# Fitting a nanobody to a pterin dehydratase

The chemical problem at this site was one of mixed character. The target, a putative bacterial pterin-4-alpha-carbinolamine dehydratase, presented helices, strands and loops on which nonpolar side chains lay close to charged ones. A binder for such a surface has to cover the greasy parts without stranding polar groups that would otherwise pair with water.

Target sequence: MNSDTIAERLRGLAGWSLSGNAIAKEFRFPDFDAAMAFVNAVADIAREEDHHPDLEVGYSRVRVSYTTHSAGGLSERDFASATRVEQLPGR

Starting nanobody: QVQLQESGGGLVQPGGSLRLSCAASGRIDSSDNMSWFRQAPGKEREFVATAAKNPRIRFYADSVQGRFTVSRDNAKNTVYLQMNSLKPEDTAVYYCAIGKSPRDEAGMDYWGQGTQVTVSS

Predicted complex (target, then binder):
Amino acid sequence: MNSDTIAERLRGLAGWSLSGNAIAKEFRFPDFDAAMAFVNAVADIAREEDHHPDLEVGYSRVRVSYTTHSAGGLSERDFASATRVEQLPGR
Amino acid sequence: QVQLQESGGGLVQPGGSLRLSCAASGRIDSSDNMSWFRQAPGKEREFVATAAKNPRIRFYADSVQGRFTVSRDNAKNTVYLQMNSLKPEDTAVYYCAIGKSPRDEAGMDYWGQGTQVTVSS
Repeated sequence: MNSDTIAERLRGLAGWSLSGNAIAKEFRFPDFDAAMAFVNAVADIAREEDHHPDLEVGYSRVRVSYTTHSAGGLSERDFASATRVEQLPGR
Repeated sequence: QVQLQESGGGLVQPGGSLRLSCAASGRIDSSDNMSWFRQAPGKEREFVATAAKNPRIRFYADSVQGRFTVSRDNAKNTVYLQMNSLKPEDTAVYYCAIGKSPRDEAGMDYWGQGTQVTVSS
């Protein structure tokens, strides 16, 4: 995926940024139970899409990163999955 | 029966970096987490970071998230802790642990001897 396409797709995803070969966003929560509920919801999306993020899980923060290793960087699947994550209720 | 050996501790200035390693000898259950805890003088031992066997999932204490990176080499049964932007409050004995919990001390079955990290000007 070329840099112009990446920039265009990122404009549609508030708070997501390019980090190396990935797009990533940090989400914040009041406590660990809320953070884990979000992690489980993201895992459900990954199962449904057959496309899995990298997750850094804190007590009250979760960083979600998407990349497509088989593409050597970003693909449409990364942006589609990030869009699904943004549609989660109560995020 | 599992034995854990930490290494890489030392003295470093604030803002500096250190990399800790912990090698496990013996058989590790496929569901076991490899974790780092630390204990500062006069304080209770606290959770730092966990590497689940799945390389996509890592857990961190909020105080270290963004500064520390935990990683794991499953073939070598070794966990690493890359510590960047070190602060005096990171001064502690750092312990390696193995257990089923992603962050709870009570869920750890095996503990190392610890390695000292000192952050001082």

Residues were numbered sequentially along each chain, without an antibody numbering scheme. Every structure and binding outcome here was predicted by computation, and none was measured. Each variant was built from, and compared with, the best design up to that point, called the parent sequence. The starting nanobody had no reliably predicted position on the target.

## 1. R103->Y

For the R103->Y variant, the predicted strength of binding shrank. This swap in the binder's CDR3 replaced a flexible, positively charged side chain with a neutral aromatic one. Neither version could be placed on the target with confidence, so no contacts could explain the difference. R103 was kept.

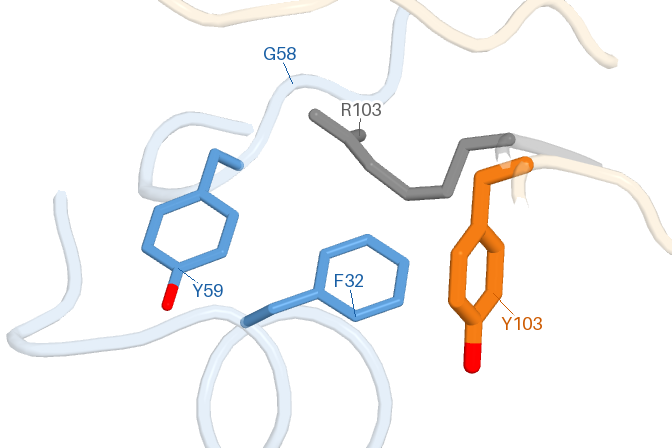
The R103->Y swap near target F32, G58 and Y59, with the old side chain gray, the new one orange and target residues blue. These views use one predicted model apiece and draw its polar contacts as dashes; the description keeps to bonds found in a majority of the models.

## 2. R56->W

Binding was evaluated for R56->W, which was predicted to help. With arginine at this CDR2 position the complex had been undefined. With tryptophan it took shape: the new side chain lay against target A43 and A46 on a helix, H52 and P53 in a loop, and L55 on a strand. The backbone of W56 also hydrogen-bonded to the backbone of target L55.

Alanines leave room on a helix surface, and proline and histidine offer rings to lean on. A broad, rigid indole probably suited this hollow better than a mobile charge did. The variant became the parent sequence.

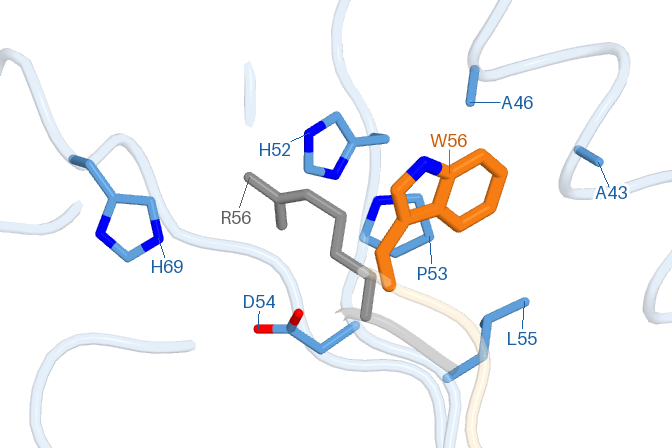
The R56->W swap with target A43, A46, H52, P53, D54, L55 and H69.

## 3. N54->D

The N54->D variant was predicted to bind far more tightly than the parent sequence. The swap added a negative charge to CDR2 with little change in shape. Neither asparagine nor aspartate made a consistent contact with the target, so the contacts did not account for the gain. Longer-range attraction or a change in loop preference were possible causes. Binder D54 was carried forward along with W56.

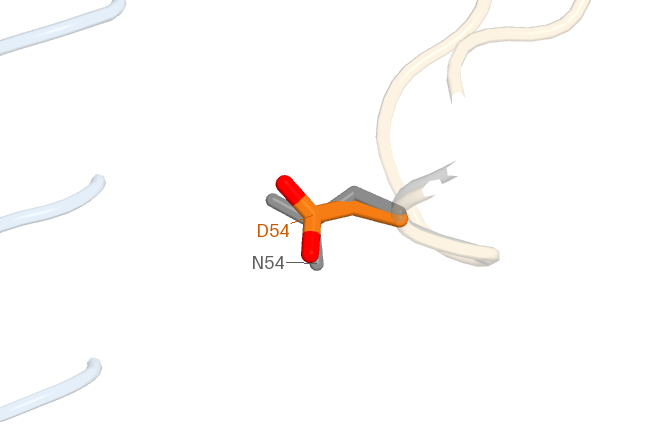
The N54->D swap, with no target residue close enough to be drawn.

## 4. I57->V

With I57->V, modelled binding to the target dropped. Binder I57, in CDR2, only grazed target L55 and V57, and valine grazed the same residues. The contacts therefore showed no clear cause, although a side chain one carbon smaller may have covered this nonpolar surface less well. The parent sequence was unchanged.

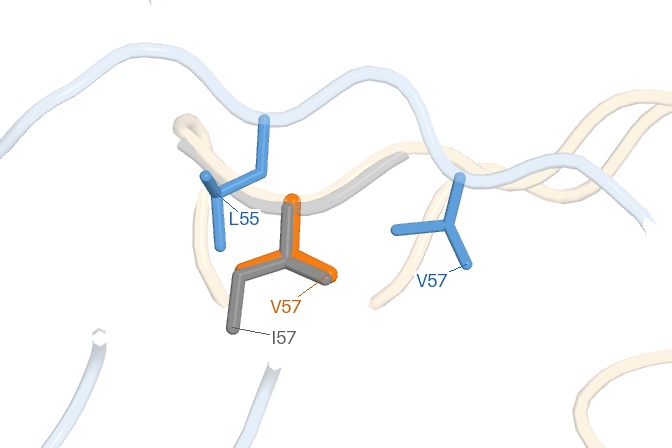
The I57->V swap beside target L55 and V57.

## 5. I57->V and F59->V

For the variant combining I57->V and F59->V, the predicted strength of binding shrank sharply. In the parent sequence, binder F59 in CDR2 rested against target F32, M36 and V57, while I57 brushed target L55 and V57. With both shortened, the model no longer settled on a binding position.

I57->V alone had left the complex intact, so adding the second swap deepened the damage, perhaps by removing too much nonpolar bulk from one stretch of the loop. Neither was kept.

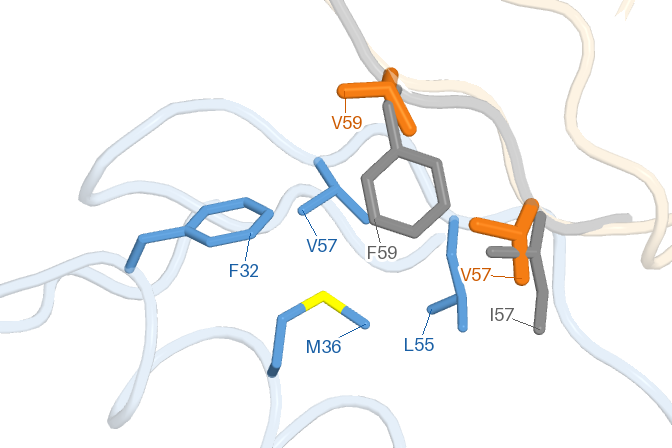
The I57->V and F59->V swaps with target F32, M36, L55 and V57.

## 6. I57->F and R103->Q

Binding was evaluated for I57->F together with R103->Q, a pair predicted to hurt it badly. Binder R103 had lain against target F32 and Y59, as arginine can through its hydrocarbon stem and flat tip, and I57 had lightly touched target L55 and V57. The variant had no dependable placement. One swap added bulk and the other removed length and charge, and this comparison could not divide the blame. Both were discarded.

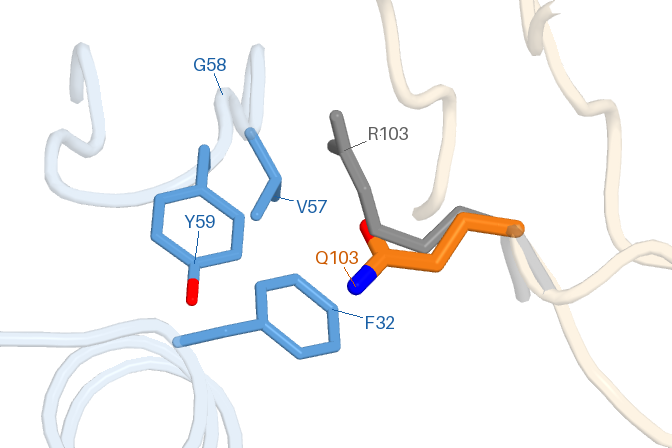
The R103->Q swap, laid onto the earlier design's pose, with target F32, V57, G58 and Y59.

## 7. I57->K and P102->T

The variant carrying I57->K and P102->T was predicted to bind far more loosely than the parent sequence. Binder P102, in CDR3, had sat against target F32, and I57 had skimmed target L55 and V57. After the swaps the arrangement of the two proteins became uncertain.

Lysine brought a charge to a nonpolar neighborhood, while threonine gave up proline's ring and its restraint on the backbone. Either could have been responsible, and the parent sequence stayed.

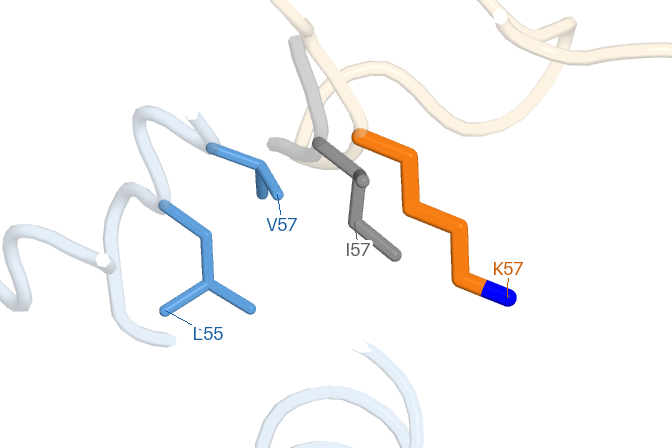
The I57->K swap, laid onto the earlier design's pose, with target L55 and V57.

## 8. F59->V

With F59->V alone, modelled binding dropped. Valine still met target F32 and V57 but no longer reached M36. The salt bridge between binder framework residue D62 and target R61 was also lost. The smaller side chain probably left part of the nonpolar patch uncovered in this parent sequence, so F59 was retained.

Each of the valine swaps had now been unfavorable singly, but only their combination in variant 5 had cost the complex its defined position.

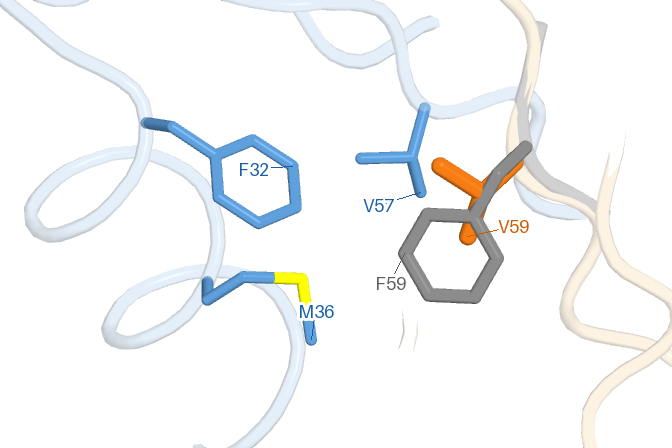
The F59->V swap with target F32, M36 and V57.

## 9. F59->W

For the F59->W variant, the predicted strength of binding shrank greatly. The contacts that phenylalanine made with target F32, M36 and V57 gave way to a complex that could not be reliably modelled. Tryptophan is also aromatic, but its double ring may have been too large for the space. Since valine had fared worse too, this position seemed sensitive to size in both directions. The swap was dropped.

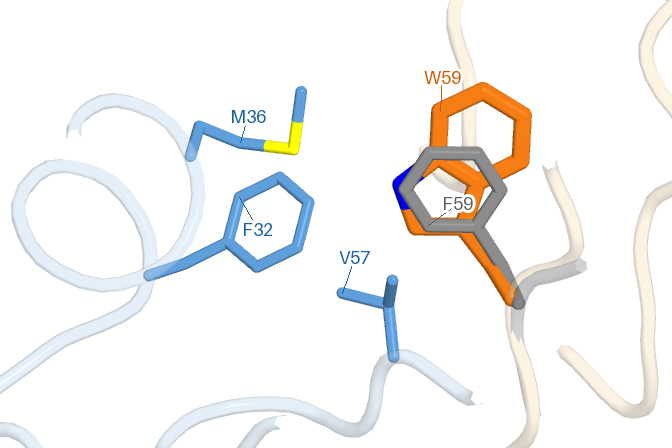
The F59->W swap, laid onto the earlier design's pose, with target F32, M36 and V57.

## 10. I57->F

Binding was evaluated for I57->F alone, which was predicted to hurt it severely. Isoleucine's light touch on target L55 and V57 was replaced by no trustworthy placement at all. Slight contact evidently did not mean spare room, and a rigid ring may have crowded the target strand.

This swap was thus sufficient for a loss like that in variant 6, leaving the effect of R103->Q unknown. I57 remained.

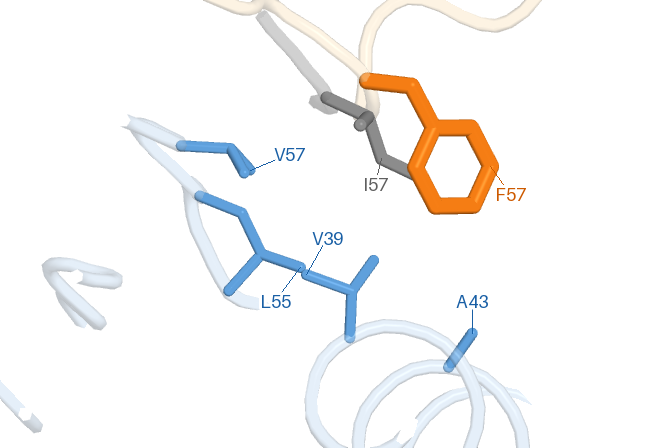
The I57->F swap, laid onto the earlier design's pose, with target V39, A43, L55 and V57.

## 11. A52->L and F59->V

The variant carrying A52->L and F59->V was predicted to bind far more tightly than the parent sequence. Binder A52, in CDR2, had made no consistent target contact, whereas leucine just reached target M36. Binder V59 kept contact with target F32 and V57 and gave up M36.

The changes spread beyond the swapped residues. Binder I57 now sat firmly against target V39 and L55, and binder D54 formed a salt bridge with target R47, although binder R103 lost touch with target Y59.

F59->V alone had been unfavorable on the same parent sequence, so adding L52 reversed the outcome. Leucine may have restored bulk near target M36 in a place that let the loop seat better. A52->L was never tested alone, so whether it needed V59 remained open. Both swaps entered the parent sequence.

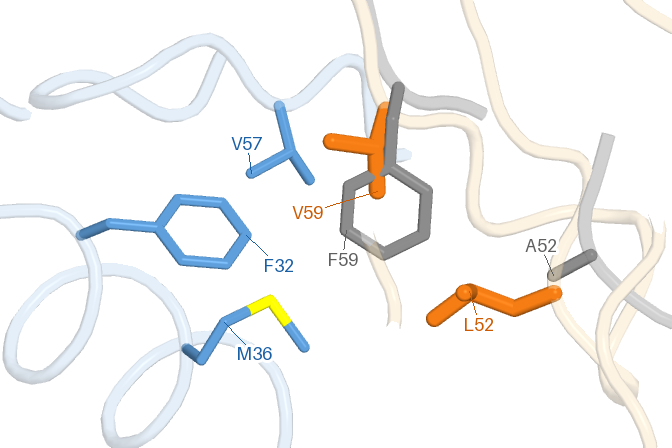
The A52->L and F59->V swaps with target F32, M36 and V57.

## 12. I57->N

With I57->N, modelled binding dropped steeply. Isoleucine had been nestled against target V39 and L55, and with asparagine the model lost confidence in the complex. An amide needs hydrogen-bond partners, which those hydrocarbon side chains could not supply. Together with the smaller, larger and charged replacements, this suggested that both the shape and the nonpolar character of I57 mattered. It was kept.

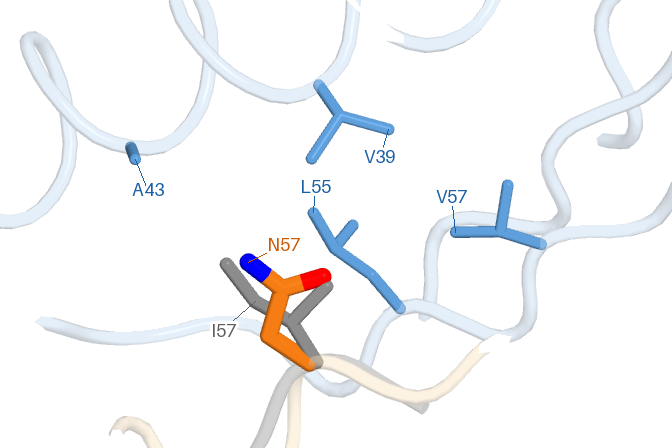
The I57->N swap, laid onto the earlier design's pose, with target V39, A43, L55 and V57.

## 13. S30->D and V59->F

For the variant combining S30->D and V59->F, the predicted strength of binding shrank markedly. Binder position 30, in CDR1, had no stable target contact as either residue. Phenylalanine at binder position 59 regained target M36 while keeping F32 and V57. Binder Y60 also gained contact with target E56, and binder R103 with target Y59.

Against this, the salt bridge from binder D54 to target R47 disappeared, as did the contacts of binder I57 with target V39 and binder P102 with target M36. L52 and F59 may have been too bulky together, but a contribution from D30 could not be excluded. Neither swap was carried forward.

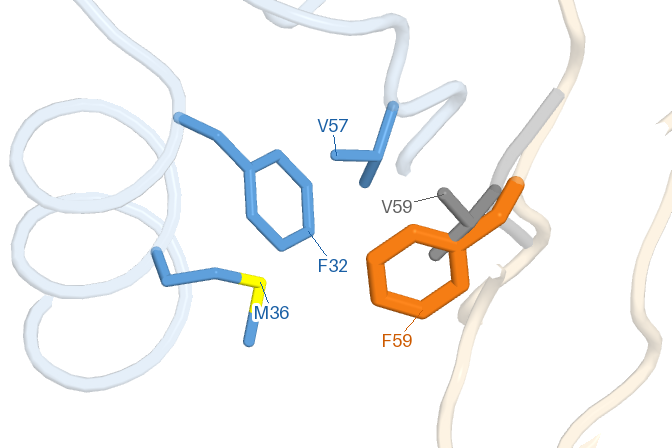
The V59->F swap with target F32, M36 and V57.

## 14. D54->Q and P102->R

Binding was evaluated for D54->Q with P102->R, which together were predicted to hurt it greatly. Binder D54 had paired with target R47, and binder P102 had rested on target F32 and M36. The variant could not be positioned with confidence.

Neutral glutamine cannot form a salt bridge, and arginine put a long, charged chain where a compact ring had met a greasy surface. Both were plausible causes, and neither was isolated. The parent sequence stood.

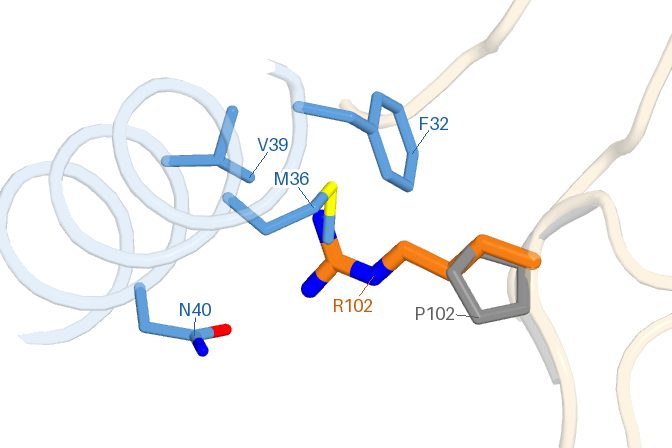
The P102->R swap, laid onto the earlier design's pose, with target F32, M36, V39 and N40.

## 15. R103->L

The R103->L variant was predicted to bind more loosely than the parent sequence. Arginine had contacted target F32, while leucine contacted both F32 and Y59, and binder Y60 picked up target E56. However, binder P102 lost its contact with target M36. The new contacts may have come at the price of shifting CDR3 away from that residue, or the charge itself may have been useful. R103 stayed.

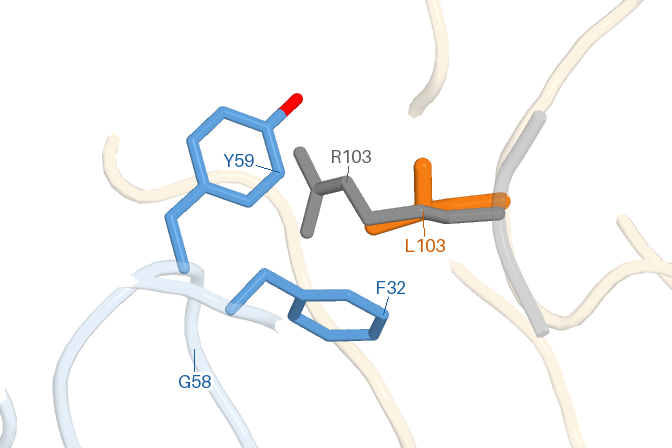
The R103->L swap with target F32, G58 and Y59.

## 16. R103->W

With R103->W, modelled binding dropped heavily. Like leucine, tryptophan added target Y59 to the existing F32 contact, and again binder P102 came away from target M36. The contacts did not explain why the loss was larger, although the bulkier ring may have disturbed the loop more. Greater nonpolar contact at this position had again failed to improve the prediction, and the swap was not kept.

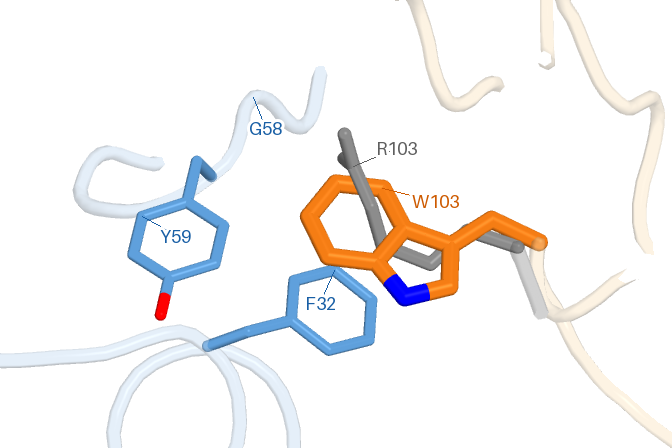
The R103->W swap with target F32, G58 and Y59.

## What the target asked of a binder

The best design was variant 11, which carried A52->L, N54->D, R56->W and F59->V. It had a confidently modelled interface and was predicted to bind far better than the starting nanobody.

Final nanobody: QVQLQESGGGLVQPGGSLRLSCAASGRIDSSDNMSWFRQAPGKEREFVATALKDPWIRVYADSVQGRFTVSRDNAKNTVYLQMNSLKPEDTAVYYCAIGKSPRDEAGMDYWGQGTQVTVSS

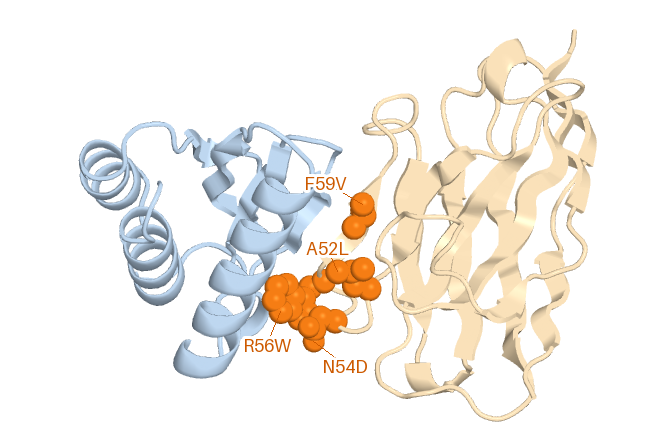
The whole final complex, with the target pale blue, the binder pale orange and the side chains that differ from the start as orange spheres.

The predictions favored an interface built around CDR2 and the residues just after it. Binder W56, R58 and Y60 made backbone hydrogen bonds along the target strand at L55 and V57. Binder D62 hydrogen-bonded to the backbone of target Y59 and formed a salt bridge with target R61.

Around that backbone pairing, the models favored a large aromatic at binder position 56 for the hollow formed by target A43, A46, H52, P53 and L55. They preferred isoleucine at binder position 57, against target V39 and L55, and aspartate at binder position 54, opposite target R47. For the patch of target F32, M36 and V57, they favored binder L52 and V59 as a pair. In CDR3, P102 covered target F32 and M36 and R103 lay against target F32, though the proline's importance was never tested alone.

The predictions argued against smaller, aromatic or polar replacements for binder I57, against tryptophan at binder position 59, and against exchanging binder R103 for leucine or an aromatic. They also argued against judging a swap by its own contacts alone: valine at binder position 59 was unfavorable by itself, yet belonged to the best design once leucine accompanied it.